# Side-chain requirements for a minibinder against a GLPGLI family protein

The target is a GLPGLI family protein from *Parapedobacter pyrenivorans*, possibly a single domain of it.

Target sequence: MENLRLKRGIYFSFREIVENNPSYTDTVSVKERTDGHIAMWGGGKYTFELADAAKHEVKPFKRALVGVSDGETFYISDRHTIGGWQGLTKCLLTGPYLVAPIRASASAYTGGGLIPAMIKVGEGFVINVNAGTSAKLTEKYLKGLMSKHPEIADRYAEAENLMDAALEIIDEINRVEQGSR

Starting binder sequence: MSKELRKQLKQIAKMMKIEREFIAKVKKKLANGTKHPEFYRKMLKALQANLENYEEQSAILEAELEEEEDD

Every structure and effect reported here is computed rather than measured.

## 1. Phe39Met

Compared with the template, initially the starting design, Phe39Met is predicted to bind about equally well. In the binder's second helix, methionine packs against the same target residues as phenylalanine: Tyr24, Glu57 and Val58. A flexible hydrophobic chain apparently serves as well as a ring, and the template is unchanged.

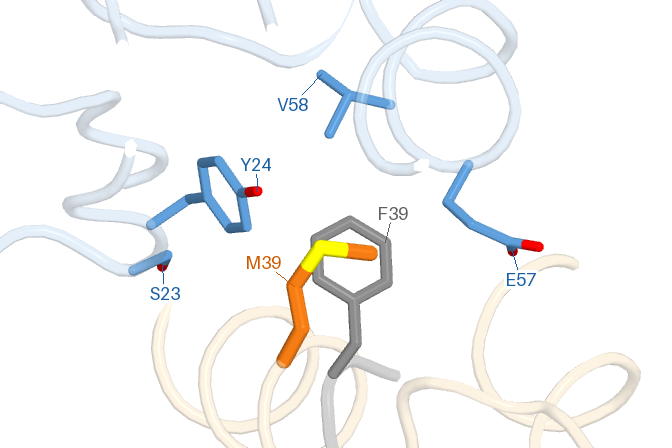
Phe39Met beside target Ser23, Tyr24, Glu57 and Val58, with the old side chain gray, the new one orange and target residues blue. Dashes in these pictures mark polar contacts in a single prediction; the text goes by what most predictions agree on, which may be fewer bonds.

## 2. Met43Trp

According to the prediction, Met43Trp binds far worse than the template. Met43, in the second helix, rests against target Phe12 and Phe61, whereas the variant cannot be placed reliably. The rigid indole is probably too large for this space.

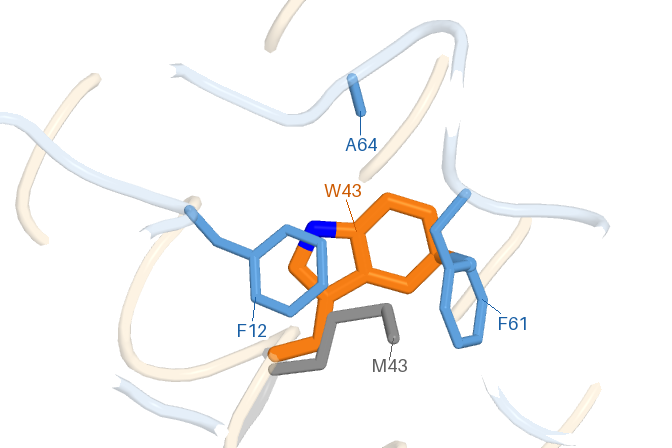
Met43Trp with target Phe12, Phe61 and Ala64.

## 3. Glu19Lys/Ala49Gln

The result for Glu19Lys/Ala49Gln is much poorer predicted binding. Glu19, in the first helix, forms a salt bridge with target Arg79, and Ala49, in the second, lies against target Arg15. The variant has no dependable binding mode. Lysine would replace attraction to Arg79 with repulsion, but its effect cannot be separated from that of the glutamine.

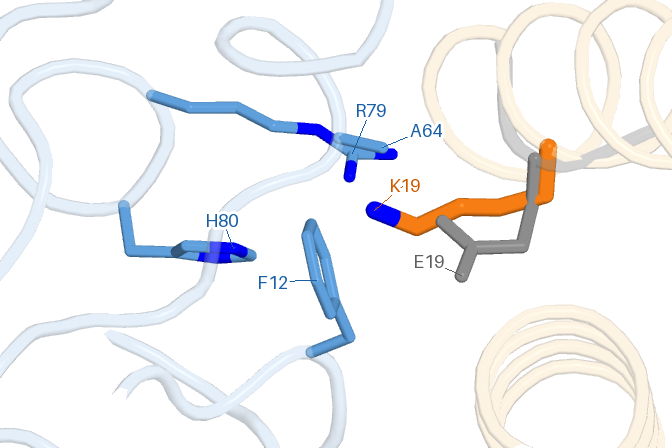
Glu19Lys, superposed on the template's pose, with target Phe12, Ala64, Arg79 and His80.

## 4. Leu47Met

Leu47Met is expected to leave the binder about as able to bind as before. Leu47, in the second helix, only grazes target Phe12 and Ala64, and methionine adds an equally faint contact with Phe61. Neither packs closely, which may explain the indifference, and leucine stays.

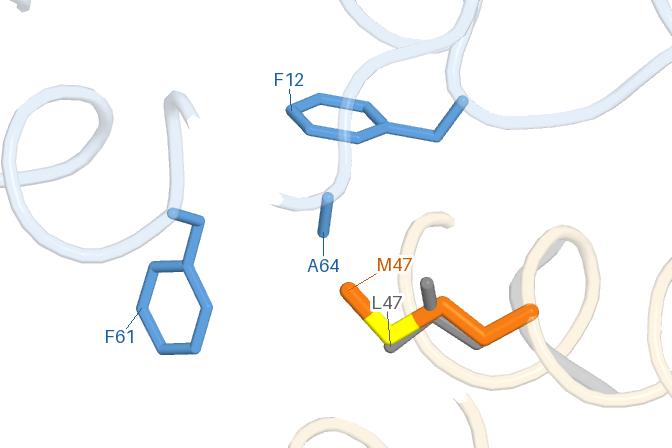
Leu47Met with target Phe12, Phe61 and Ala64.

## 5. Met15Glu/Tyr54Gln

The prediction for Met15Glu/Tyr54Gln is a loss of binding. Met15, in the first helix, packs against target Arg79 and His80 and makes a backbone hydrogen bond to Arg79; glutamate exchanges these for a salt bridge to Arg79. In the second helix, Tyr54 brushes target Phe14, His80 and Gly132, while glutamine brushes only Arg79. Binder Ile18 also loses its packing against Arg79. The new charge pair seemingly fails to repay the lost packing, though neither substitution is isolated.

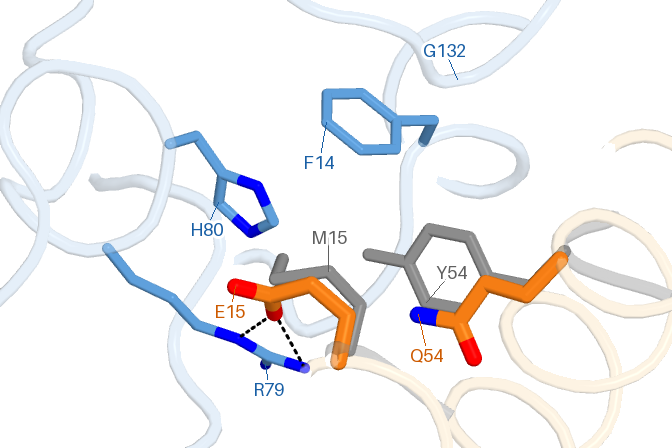
Met15Glu/Tyr54Gln with target Phe14, Arg79, His80 and Gly132.

## 6. Ala46Val

For Ala46Val, predicted binding is far lower. Ala46, in the second helix, sits against target Phe12 and Glu16, and with valine no reliable complex emerges. Such sensitivity to two extra methyl groups suggests a very close fit.

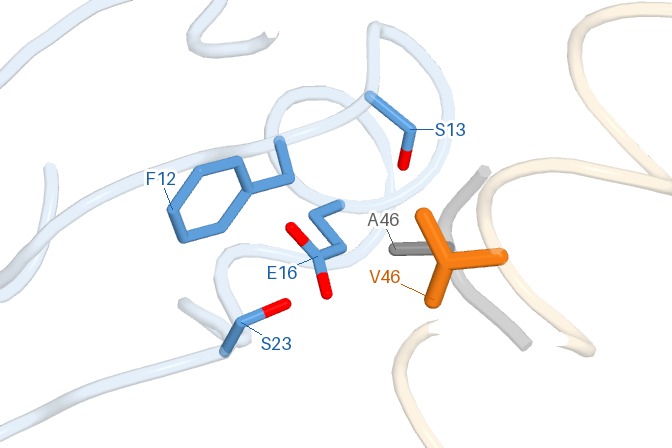
Ala46Val with target Phe12, Ser13, Glu16 and Ser23.

## 7. Ile18Met/Lys25Arg

Set against the template, Ile18Met/Lys25Arg is judged roughly equivalent in predicted binding. Both positions lie in the first helix. Methionine only skims target Arg63 and Arg79, whereas isoleucine packs against Arg79. Arginine preserves the lysine's contact with target Phe61 and adds a hydrogen bond to the Pro60 backbone. The changes may offset each other or both be minor, and neither is retained.

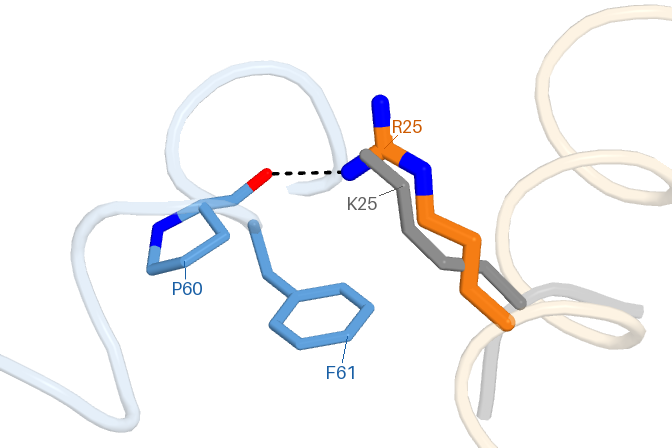
Lys25Arg with target Pro60 and Phe61.

## 8. Ala49Leu

According to the prediction, Ala49Leu binds worse than the template. Alanine contacts target Arg15, but the leucine variant's placement is uncertain. A larger nonpolar group may crowd the arginine while offering nothing to its charge.

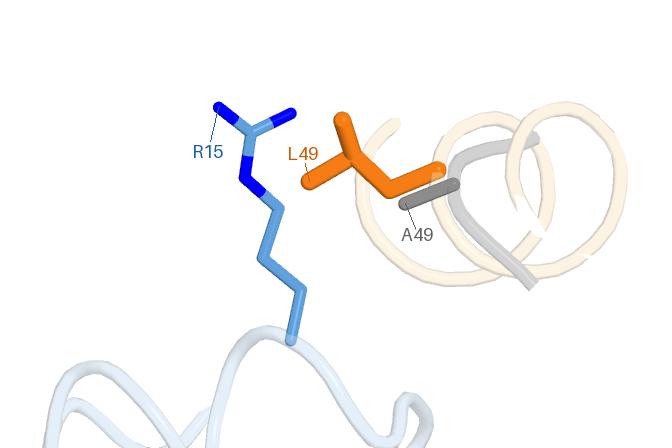
Ala49Leu with target Arg15.

## 9. Phe22Tyr/Asn50Leu

The result for Phe22Tyr/Asn50Leu is far poorer predicted binding, without a trustworthy pose. Phe22, in the first helix, packs against target Phe61, Arg63 and Ala64. Asn50, in the second, lies against target Ser13 and hydrogen-bonds to the backbone of Phe12 and Phe14. Leucine cannot make those bonds, a plausible cause, although tyrosine's added hydroxyl could also contribute.

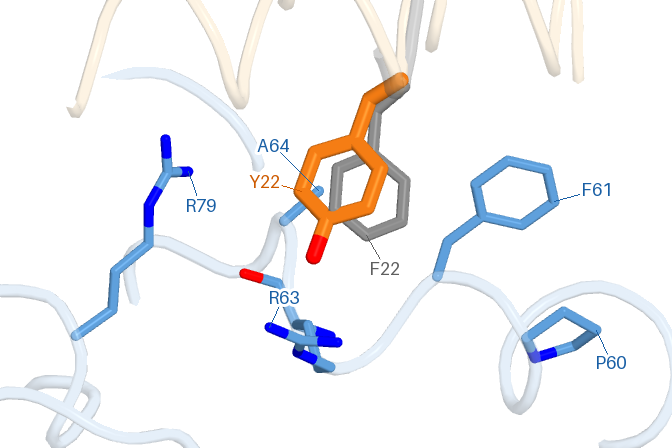
Phe22Tyr, superposed on the template's pose, with target Pro60, Phe61, Arg63, Ala64 and Arg79.

## 10. Val26Phe/Tyr54Met

Val26Phe/Tyr54Met is expected to leave the binder much less able to bind. Val26, in the first helix, packs against target Phe61, while Tyr54 makes only glancing contacts. No convincing complex is obtained. Phenylalanine may crowd Phe61, but the loss of the tyrosine cannot be excluded as a cause.

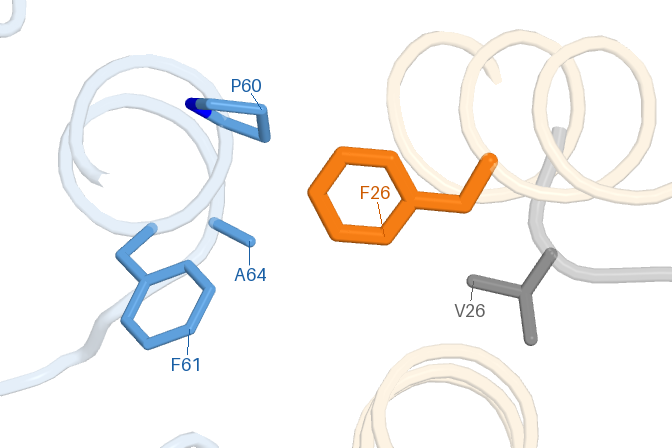
Val26Phe with target Pro60, Phe61 and Ala64.

## 11. Asn53Leu

The prediction for Asn53Leu is a large gain in binding. Asn53, in the second helix, makes only marginal contact with target Phe14, Asn130 and Ala131. Leucine packs against Phe14 and Ala131, probably covering a nonpolar patch that the polar amide used poorly. Although binder Ile18 loosens from target Arg79, this variant becomes the template.

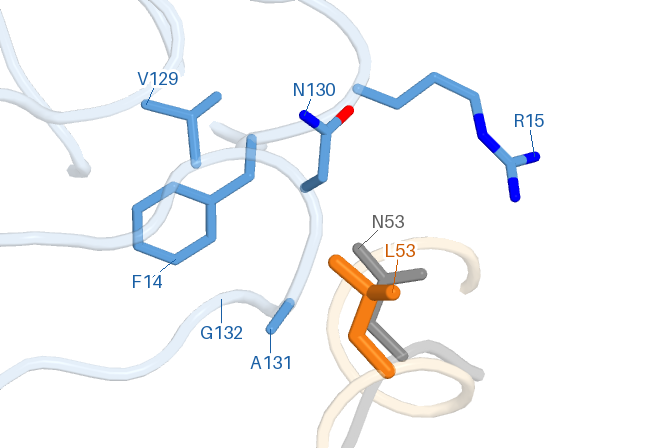
Asn53Leu with target Phe14, Arg15, Val129, Asn130, Ala131 and Gly132.

## 12. Ile18Val/Lys42Pro

For Ile18Val/Lys42Pro, predicted binding is essentially steady. Position 18 hardly reaches the target with either residue. In the second helix, proline keeps the packing of Lys42 against target Ser23 but loses its hydrogen bond to the Pro22 backbone. Elsewhere, binder Tyr40 gains a hydrogen bond to target Glu57, and binder Phe39 leaves target Val58. The lysine's bond appears dispensable, but the template stands.

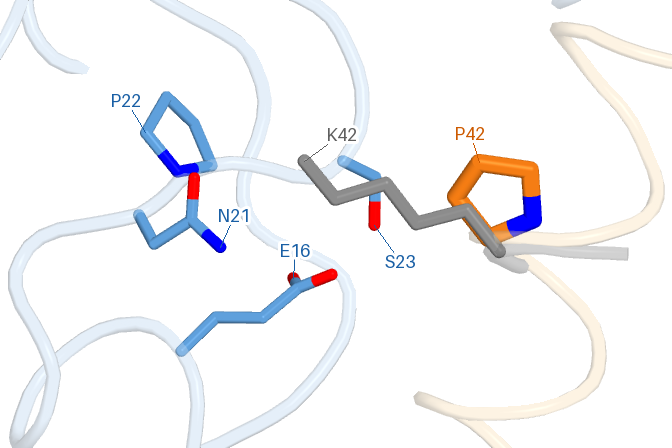
Lys42Pro with target Glu16, Asn21, Pro22 and Ser23.

## 13. Asn50Val/Glu52Tyr

Compared with the template, Asn50Val/Glu52Tyr is predicted to bind far worse. It removes two polar interactions from the second helix: the hydrogen bonding of Asn50 to the target backbone and the salt bridge from Glu52 to target Arg15. The variant cannot be docked with confidence, and either loss may be responsible.

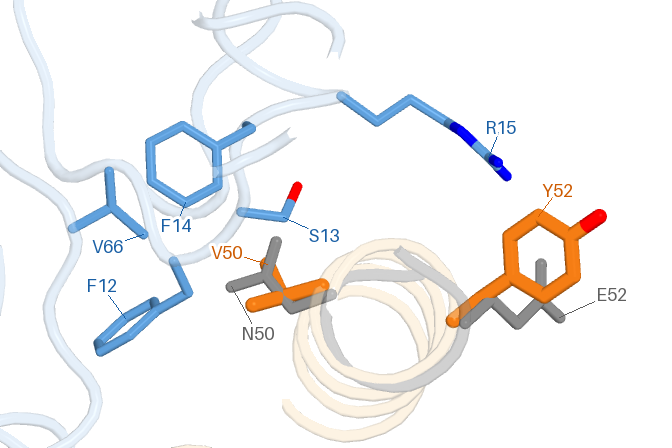
Asn50Val/Glu52Tyr, superposed on the template's pose, with target Phe12, Ser13, Phe14, Arg15 and Val66.

## 14. Phe22Ala/Ala49Asp

According to the prediction, Phe22Ala/Ala49Asp binds better, and it becomes the template. Alanine gives up the ring's packing and only grazes target Phe61 and Ala64, while binder Ile18 now packs against target Arg63. Aspartate keeps the contact with target Arg15, whose salt bridge to binder Glu52 disappears. Binder Phe39 also reaches target Ser23, and binder Tyr40 hydrogen-bonds to target Glu57.

A short acidic side chain plausibly suits Arg15 better than the neutral leucine or glutamine tried earlier. Neither substitution can be credited alone, but the ring at position 22 is evidently not essential.

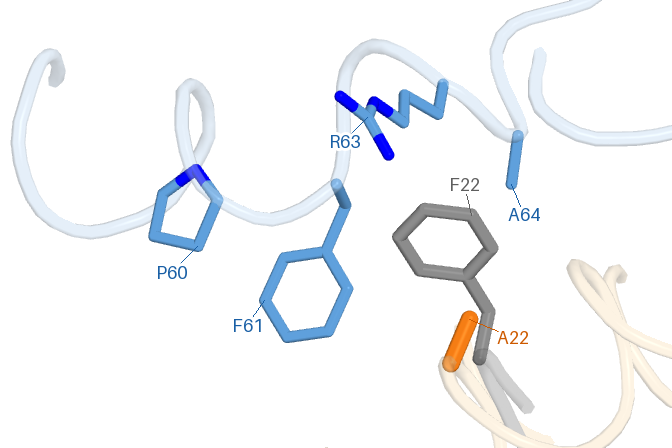
Phe22Ala with target Pro60, Phe61, Arg63 and Ala64.

## 15. Lys42Ala/Asn50His

The result for Lys42Ala/Asn50His is much poorer predicted binding, with no reliable pose. In this template, Lys42 hydrogen-bonds to target Asn21 and the Pro22 backbone, and Asn50 to the backbone of target Phe14. Since an earlier template tolerated proline at position 42, suspicion falls mainly on histidine, whose ring may not reproduce the amide's geometry.

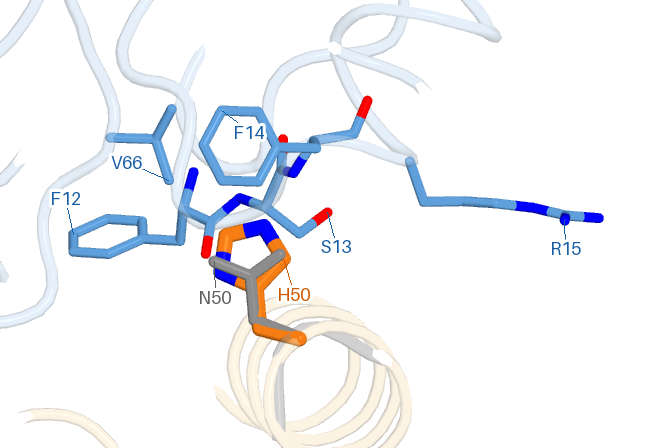
Asn50His, superposed on the template's pose, with target Phe12, Ser13, Phe14, Arg15 and Val66.

## 16. Ala46Val

On the current template, Ala46Val is expected to leave the binder far less able to bind. This time a complex is obtained, in which valine touches target Ser13 as well as Phe12 and Glu16. Some contacts form elsewhere, including a salt bridge from binder Glu21 to target Arg63, but binder Lys25, Phe39 and Tyr40 lose interactions with target Phe61, Ser23 and Glu57, respectively. The added bulk may shift the binder out of its preferred position.

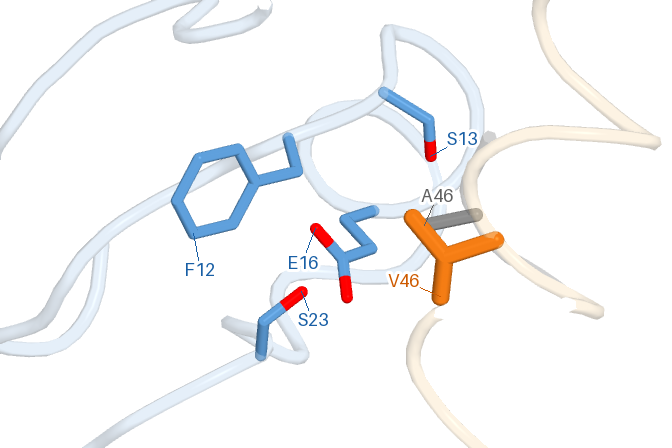
Ala46Val with target Phe12, Ser13, Glu16 and Ser23.

## 17. Met43Val/Leu47Tyr

The prediction for Met43Val/Leu47Tyr is a loss of binding. Valine retains the methionine's contact with target Phe12 but not with Phe61. Tyrosine packs against both rings and Ala64, more closely than leucine does. Meanwhile, binder Phe39 loses target Ser23 and Glu57, and binder Lys42 loses its bond to target Asn21. Filling position 47 apparently does not compensate for shortening position 43, though the tyrosine itself could be disruptive.

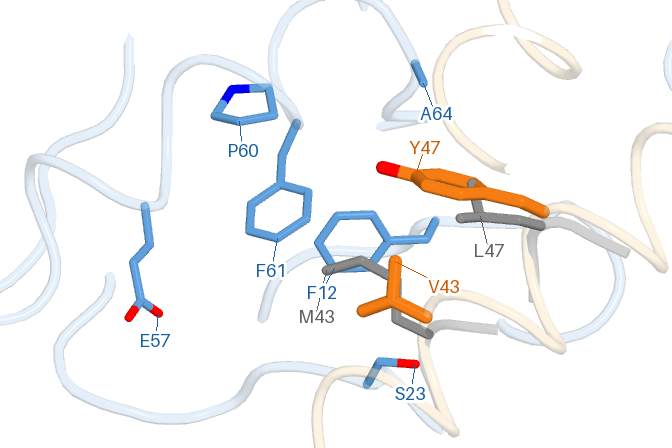
Met43Val/Leu47Tyr with target Phe12, Ser23, Glu57, Pro60, Phe61 and Ala64.

## 18. His36Arg/Tyr40Phe

For His36Arg/Tyr40Phe, predicted binding is higher, and both substitutions are retained. His36, in the loop between the binder's helices, only packs against target Glu57; arginine keeps that contact and forms salt bridges with Asp26 and Glu57. At position 40 in the second helix, phenylalanine gives up the tyrosine's hydrogen bond to Glu57 but still packs against Glu57 and Phe61. Charge complementarity is the likeliest explanation, although arginine is not tested alone.

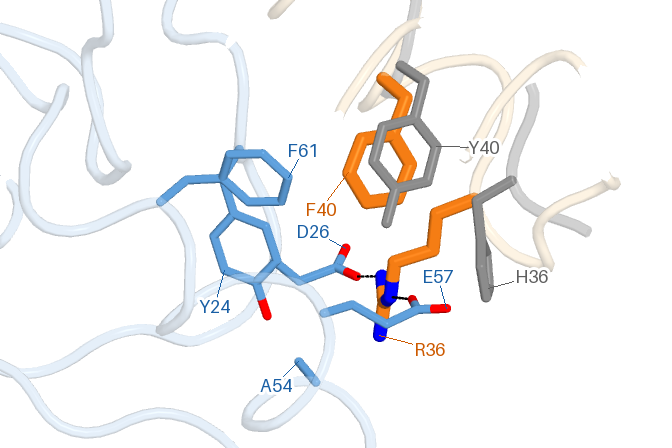
His36Arg/Tyr40Phe with target Tyr24, Asp26, Ala54, Glu57 and Phe61.

## The final design and what the target favors

The best design carries Phe22Ala/His36Arg/Tyr40Phe/Ala49Asp/Asn53Leu. It has a confidently modelled interface and is predicted to bind far better than the starting design.

Final binder sequence: MSKELRKQLKQIAKMMKIEREAIAKVKKKLANGTKRPEFFRKMLKALQDNLELYEEQSAILEAELEEEEDD

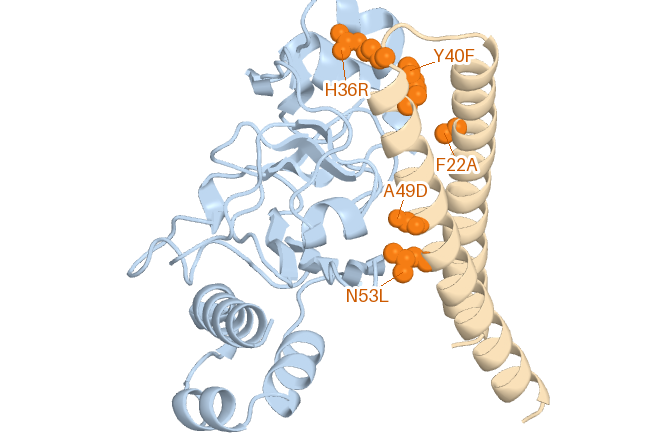
The final complex, with the target pale blue, the binder pale orange and side chains that differ from the start as orange spheres.

The predictions favor hydrophobic side chains of well-matched size. Leucine at binder position 53, against target Phe14 and Ala131, gives the only gain traceable to a single substitution. Around target Phe12 and Phe61, the favored binder residues are Met43, Ala46, Val26 and an aromatic at position 40. Position 39 accepts phenylalanine or methionine, and position 22 can be small.

Among polar contacts, the predictions favor keeping binder Asn50 against the target backbone, since every variant replacing it fares far worse, albeit always with a second substitution. They also favor opposite charges: binder Arg36 beside target Asp26 and Glu57, binder Glu19 beside target Arg79, with Met15 packed alongside, and binder Asp49 beside target Arg15, which it salt-bridges in the final model. These preferences likewise rest on paired substitutions.

The clearest features to avoid are added bulk at binder positions 43 and 46 and leucine at position 49. Charge reversal at position 19 and a large ring at position 26 are also suspect.